# Mutating a minibinder against an ArsR/SmtB family transcription factor

The target is an ArsR/SmtB family transcription factor from Streptomycetaceae.

Target sequence: MFSLLADPGRLALLIAIHRAGPICVTDLALATGIRDTTVSQALRLLRVTGIVSAARDGRTVRYVLRDPHIARLLDRV

Starting minibinder: QNEPYIKVLAFLVSADPKGAAALRSLLREAARDPDKEEGISKLVAFFEENGVPFSREDAEEVVDILRQ

Predicted starting complex, target first:
């Protein structure tokens, strides 16, 4: 059985990045209520697929959604 | 049962990197291909191959969103 609830945290992170990006891990954790380590793990997967990208801002890494088609789908959420 | 665009987003964040990358490529193609029916058919085939219920009506709704 395939269920949306299998990864509700990753979807919540993607929504948060779309709405508030560029955004760092700490602020994502605050916005979603997900632990920093879990956020970091999810971001690695989302980066590997090319869904999000990371940019360095001094000592901080900030994440942004770059895929315009995924962004259009997220606008419906 | 979730809206079609929710099913797509759920797959993107839950699938392994290869599956997610393949779906992203299909979404990009569906958004840009003048032949809307080709995009619909490819999305239906993709989800069928992956065992996810996804009708032609679902695919058309997603393609319409992508082309707005």
């Amino acid at each position: 059985m395939f269920s949306l609830l299998a990864d509700p945290g990753r979807l919540a992170l993607l929504i948060a990045i779309h709405r508030a990006g560029p955004i760092c891990v700490t602020d994502l954790a605050l916005a979603t209520g997900i632990r920093d380590t879990t956020v970091s793990q999810a971001l690695r997967l989302l980066r590997v697929t090319g869904i999000v990208s990371a940019a360095r801002d001094g000592r901080t890494v900030r994440y942004v959604l770059r895929d315009p088609h995924i962004a259009r789908l997220l606008d419906r959420v | 049962q979730n809206e079609p665009y929710i099913k797509v987003l759920a797959f993107l964040v839950s699938a392994d990197p290869k599956g997610a990358a393949a779906l992203r490529s299909l979404l990009r193609e569906a958004a840009r291909d003048p032949d809307k029916e080709e995009g619909i058919s490819k999305l239906v085939a993709f989800f069928e191959e992956n065992g996810v219920p996804f009708s032609r009506e679902d695919a058309e709704e997603v393609v319409d969103i992508l082309r707005q």

Every structure and binding outcome here comes from computation, not from experiment.

## Binder helix 1 and the target's leucines

The first mutant combines N2I, V13T and E38R, and computed binding is about unchanged, so the starting design remains the baseline. In helix 1, binder V13 packs against target R10, L11 and L46, with a backbone hydrogen bond to R10. The similarly shaped threonine keeps that bond and lies against R10 and L14, which may explain the tolerance. Binder I2 picks up target L5, while position 38 stays out of contact.

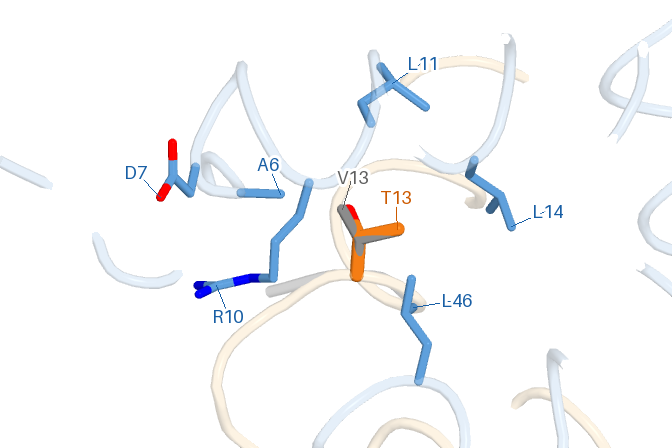
V13T beside target R10, L11, L14 and L46, with the old side chain in gray, the new one in orange and target residues in blue. Each close-up shows one of several predicted models, with close polar atoms joined by dashes; the text follows the consensus of the predictions, so the two can differ.

With L9I, L66D and Q68Y, the design ranks far lower, and the model cannot place it reliably. In the baseline, binder L9 sits among target L11, L73 and L74, and L66 in helix 4 rests on target H69 and L73. Isoleucine branches closer to the backbone and aspartate brings charge to a greasy contact, so either could be responsible. Binder Q68 only grazed the target.

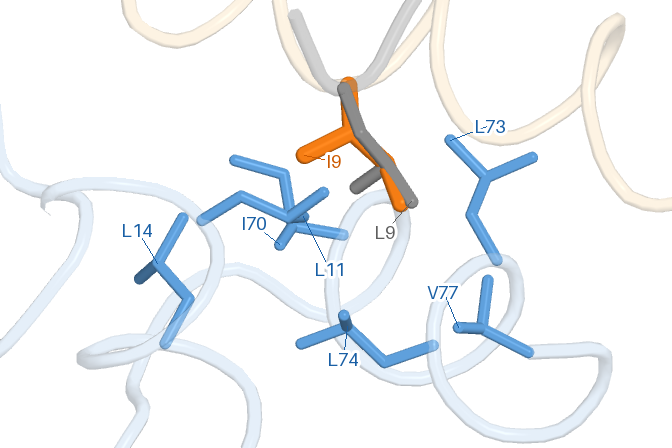
L9I among target L11, L73 and L74.

V8Y, L9T and S14R make the binder far less likely to bind, by the model, again with no dependable pose. Binder V8 had touched target L73, and S14 target F2. Two small side chains become bulky while position 9 becomes shorter and more polar, plausibly a poor match for this hydrophobic surface.

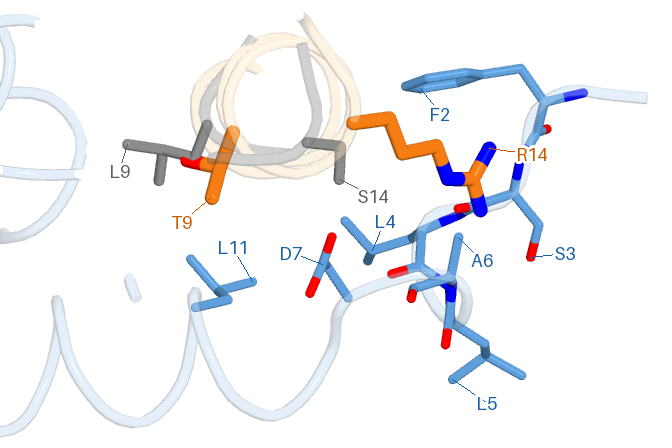
L9T and S14R near target F2, L4 and L11, overlaid on the baseline pose.

Computed binding also falls steeply for Y5W, L9Y and A10D, whose position on the target is uncertain. Binder Y5 had packed against target R76 and V77, and A10 against target L4. Larger rings at 5 and 9 may crowd the interface, and aspartate is an unlikely partner for leucine.

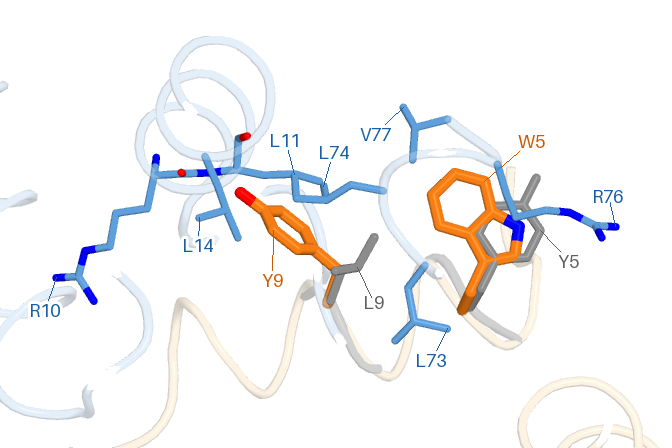
L9Y and Y5W near target L11, L73, R76 and V77, overlaid on the baseline pose.

## Binder helix 2 and target D67 and H69

The mutant with R24Q, V52F and L66E is expected to be a much weaker binder and has no trustworthy pose. Baseline R24, in helix 2, forms a salt bridge with target D67, hydrogen-bonds to the backbone of T49 and G50, and lies against I70. Glutamine cannot supply that charge pairing. However, the mutant also enlarges a loop residue touching target F2 and puts an acid at 66, so the cause is unresolved.

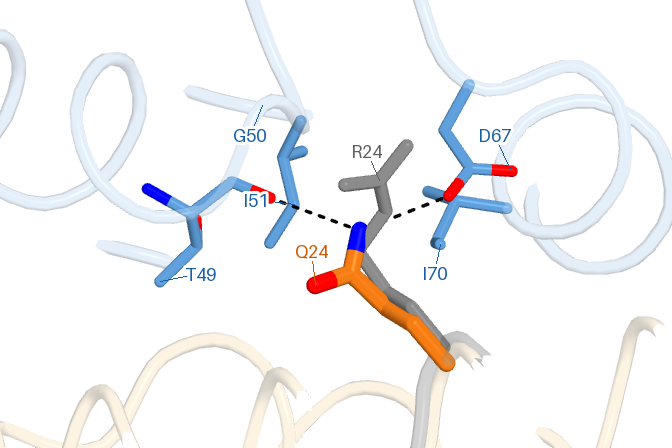
R24Q near target T49, G50, D67 and I70.

L12P, R28F and R32E rank lower. Binder L12 had packed against target I70, whereas proline merely brushes R10. Proline also disrupts helices, which may be why neighboring binder residues lose their contacts with target L4 and F2 and the hydrogen bond to R10. Binder F28 extends the old H69 contact to target D67 and P68 without rescuing the mutant, and position 32 remains off the interface.

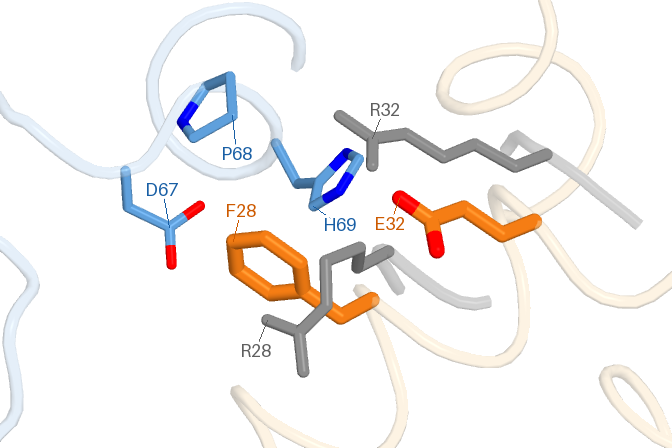
R28F and R32E with target D67, P68 and H69.

## Along binder helix 1

With A10L, S14N and A21R, computed binding goes up, and this mutant becomes the baseline. Binder position 10 moves from target L4 to L11, offering a larger hydrophobic side chain. In helix 2, where A21 had no steady contact, R21 reaches target T49 and hydrogen-bonds to the backbone of V48. Binder N14 gives up serine's F2 contact and only skims target D7 and R10. The added reach at 10 and 21 is a plausible explanation, though neither is tested alone.

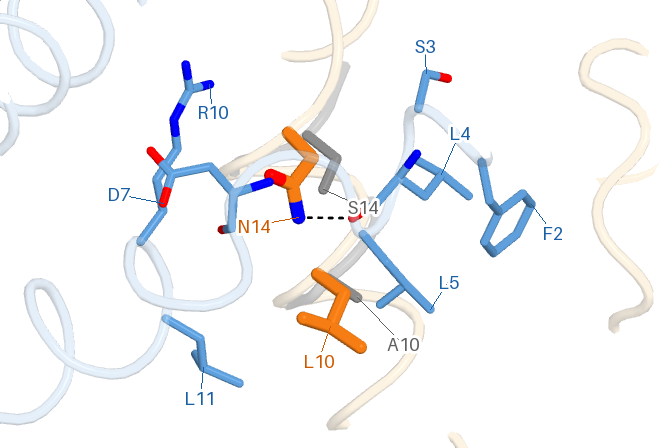
S14N and A10L near target F2, L4, D7, R10 and L11.

The modelled interface deteriorates sharply with L9S and I65A. Serine hardly reaches the target leucines that binder L9 packed against. In helix 4, I65 covered target R72, L73 and R76, but alanine retains only R76. Both mutations remove hydrophobic bulk around target L73, probably leaving it poorly covered despite new contacts from binder Y5 and I6.

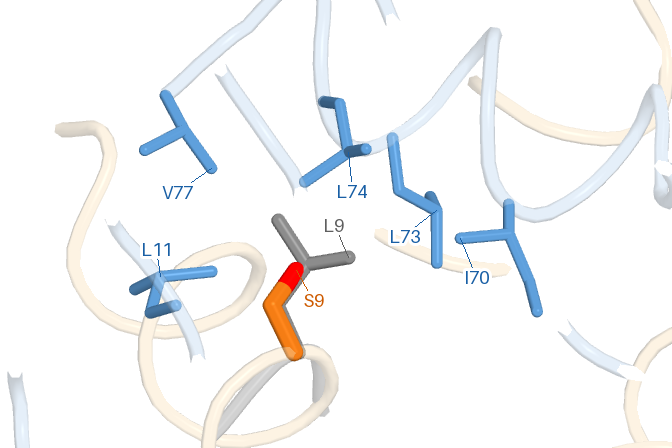
L9S facing target L11, L73 and L74.

Y5H, K7I and A30V rank higher, and all three are carried forward. Binder H5 keeps the packing and backbone hydrogen bond that Y5 makes with target R76 in the baseline, but loses V77. Positions 7 and 30 have no steady target contact before or after. The contacts do not explain this gain.

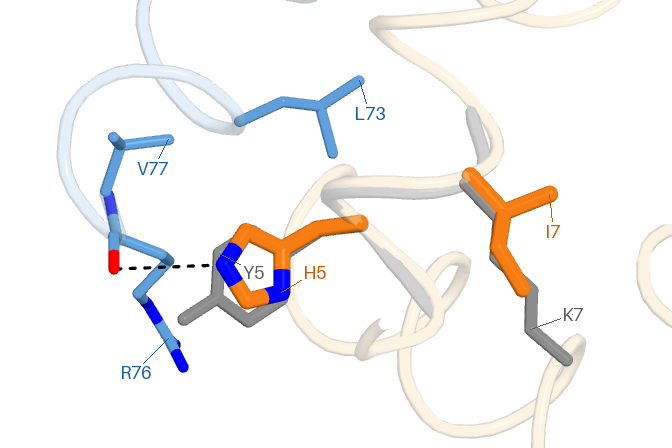
Y5H and K7I with target L73, R76 and V77.

Next come V13D, N14W and R24F, which make binding much less likely, by the model. The pose shifts. Binder D13 hydrogen-bonds to the backbone of target G9, R10 and L11 but abandons valine's packing on L14 and L46. Binder N14, which in this baseline bonds to the backbone of target L4 and D7, becomes a tryptophan that scarcely touches the target. Binder F24 finds hydrophobic neighbors but loses the salt bridge to target D67. New hydrogen bonds evidently need not compensate for a displaced interface.

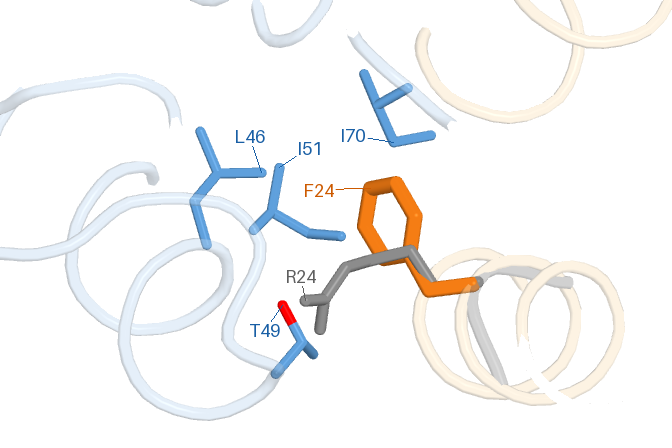
R24F near target L46, T49, I51 and I70, with the old binder overlaid on the new pose.

L9V and A15V send computed binding far down. Binder V9 still touches target L11, L73 and L74, while loop position 15 loses a faint contact with target L4. Elsewhere, binder H5 loses its hydrogen bond to target R76, and V13 its packing on target L11. The shorter valine may reach the same partners while fitting them less well.

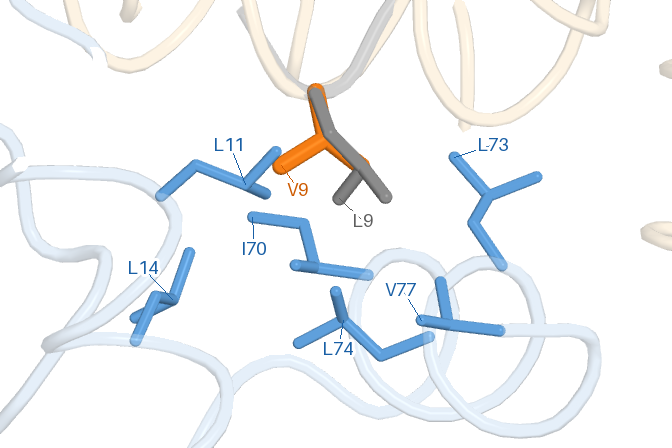
L9V among target L11, L73 and L74.

## Binder helix 2 and the loop before it

A much weaker binder is expected from N14W, R24Y and V52Q. Here binder W14 packs against target A6, D7 and R10 and keeps a backbone bond to D7, though not to L4. Binder Y24 replaces the salt bridge to target D67 with a hydrogen bond, and position 52 makes no steady contact either way. Binder V8 leaves target L73, as in the previous W14 mutant, so bulk at 14 or 24 may disturb the seating of helix 1.

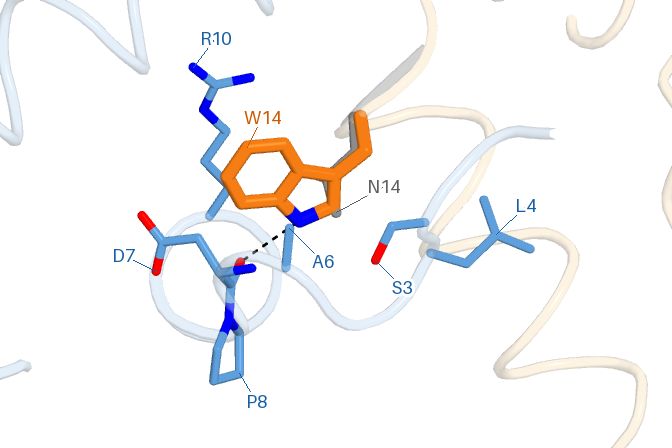
N14W near target L4, A6, D7 and R10.

R21T with R24H ranks about level with the baseline, which is retained. Binder T21 loses arginine's hydrogen bond to target V48 and barely reaches T49. Binder H24 hydrogen-bonds to target D67 and the T49 backbone while packing against G50 and I70. Neither arginine therefore seems indispensable, perhaps because histidine still links both polar sites.

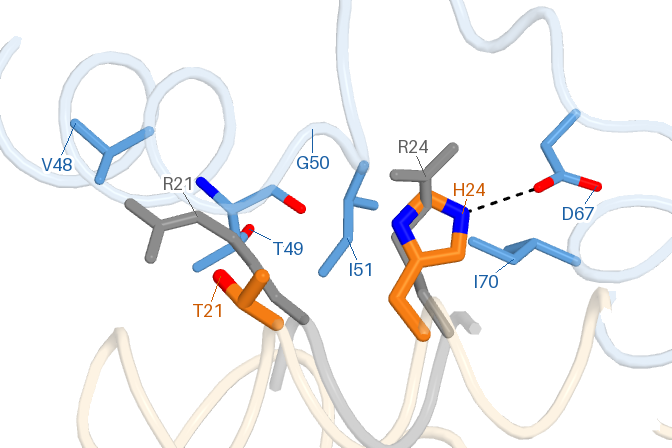
R24H and R21T near target V48, T49, G50, D67 and I70.

The modelled interface improves with D16P and P17V, giving a new baseline. In the loop before helix 2, binder D16 had no steady partner, but P16 packs against target F2. Binder V17 keeps the old proline's contacts with target V48 and T49. Binder A15 also gains F2, and L10 gains target L4. Proline's rigid, nonpolar ring may shape the loop to cover the target's hydrophobic N-terminus, although valine could contribute too.

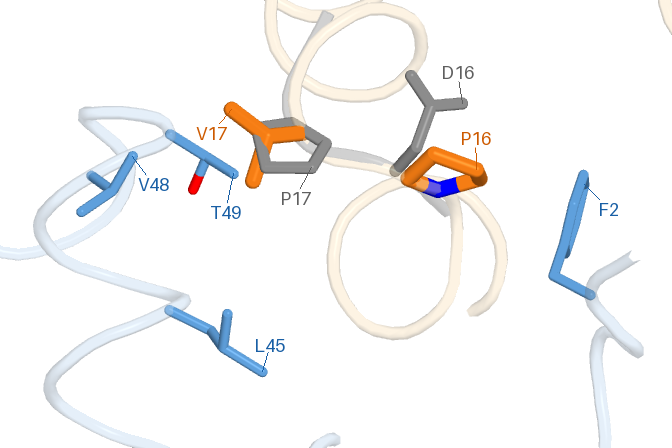
P17V and D16P with target F2, V48 and T49.

## Around target H69 and L73

For L27S and L66D, computed binding drops heavily. Binder L66 had packed against target H69 and L73 and made a backbone hydrogen bond to R72, whereas aspartate only brushes H69 and R72. Position 27 is marginal to the interface before and after, though serine might weaken the binder's own core. Distant contacts with target F2 and L4 also disappear. As in the earlier acidic mutants at 66, charge appears to suit this patch poorly.

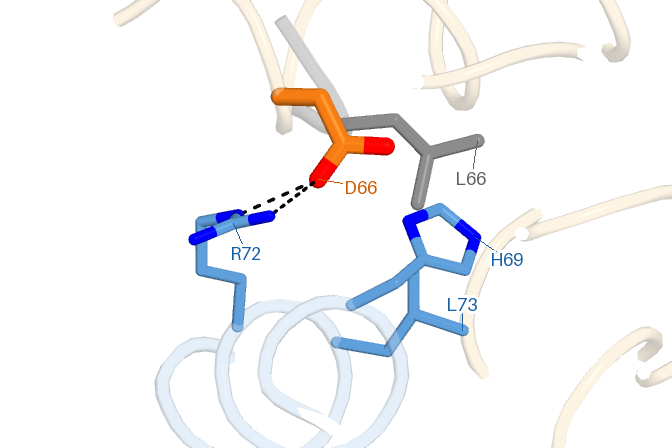
L66D near target H69, R72 and L73.

Q1I, L9M and R28N rank far lower. Binder M9 meets the same target leucines as L9, N28 still touches target H69, and position 1 stays clear. Binder H5 loses its hydrogen bond to target R76, but the contacts explain little of so large a drop. Flexible methionine may be an imperfect substitute for leucine's shape.

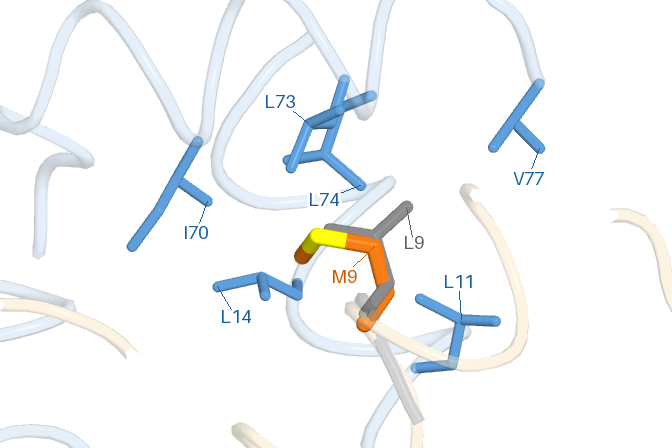
L9M among target L11, L73 and L74.

With V8S, L9Y and A15E, the model finds binding far less likely and settles on no reliable arrangement. Binder V8 and A15 had made nonpolar contacts with target L73 and F2, and both become polar. Tyrosine may again be too large for the space that L9 occupies.

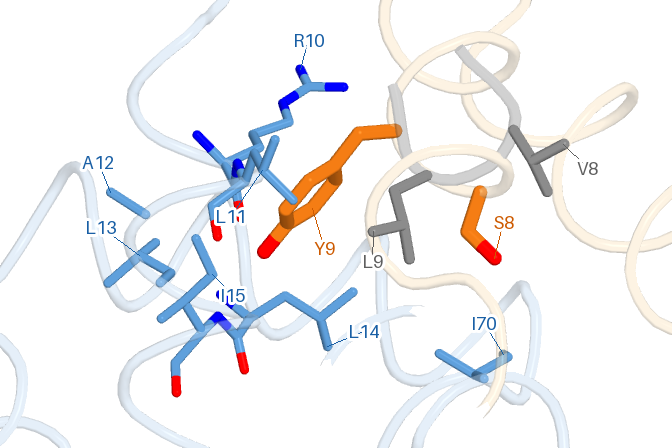
L9Y and V8S near target L11, L14 and I70, overlaid on the baseline pose.

## Around target V48 and T49

A20E and R24E are expected to give a far weaker binder. Binder E20 trades alanine's packing on target T49 for a salt bridge with R10. Binder E24 loses target D67, G50, I51 and I70, and contacts with target F2 and L4 are lost elsewhere. Repulsion between the new acid at 24 and D67 may outweigh the new salt bridge.

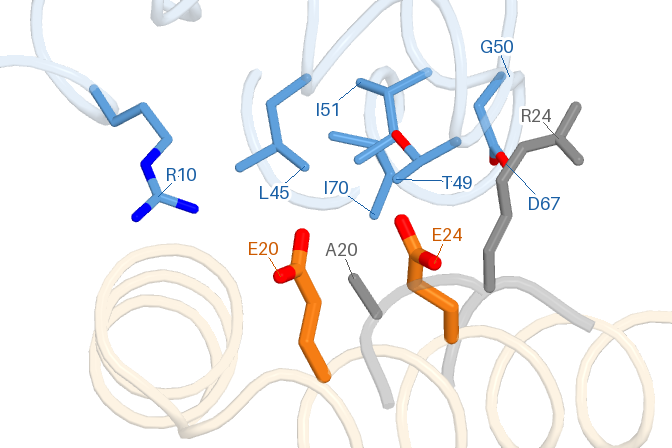
R24E and A20E near target R10, T49, D67 and I70.

Under V17F, A31K and V52T, the modelled interface deteriorates greatly. Binder F17 is bulkier but gains no partners beyond target V48 and T49. Binder K31 keeps alanine's contact with target H69 while bringing positive charge close to R72, a likely penalty. Position 52 loses a slight touch on target L4, and helix 1 sheds contacts with target F2, L4 and L11.

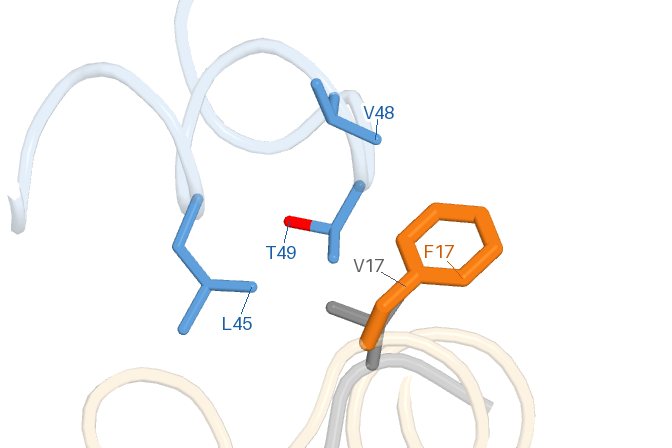
V17F beside target L45, V48 and T49.

## What this target wants from a binder

The best design carries Y5H, K7I, A10L, S14N, D16P, P17V, A21R and A30V. It ranks far higher than the start, and its predicted interface is confident.

Final minibinder: QNEPHIIVLLFLVNAPVKGARALRSLLREVARDPDKEEGISKLVAFFEENGVPFSREDAEEVVDILRQ

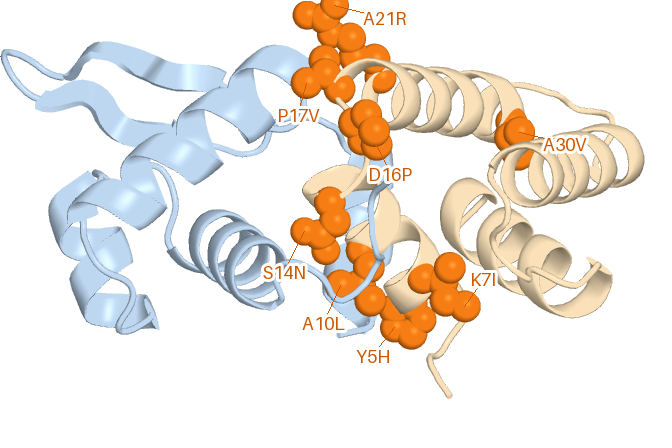
The final complex, with the target in pale blue, the binder in pale orange and side chains that differ from the start as orange spheres.

The predictions favor a hydrophobic center: leucine at binder position 9 against target L11, L73 and L74, supported by V8, L12, I65 and L66. Every mutant replacing L9 ranks far lower, even with similar side chains, although each carries other mutations too. Binder position 13 suits a small branched residue, valine or threonine, beside target R10.

Around that center, the predictions favor nonpolar binder residues L10, F11, A15 and P16 over target F2, L4 and L11, and compact residues at binder positions 17 and 20 against target V48 and T49. The polar edges suit binder H5, N14 and R21, which hydrogen-bond to the target backbone. Position 24 suits arginine paired with target D67, with histidine tolerated alongside R21T.

The modelled results argue against acids at binder positions 13, 24 and 66, proline within helix 1, tryptophan at 14, and positive charge at 31 near target R72. Because the mutations come in groups, these are inferences about individual positions, and the repeated pattern at L9 is the best supported.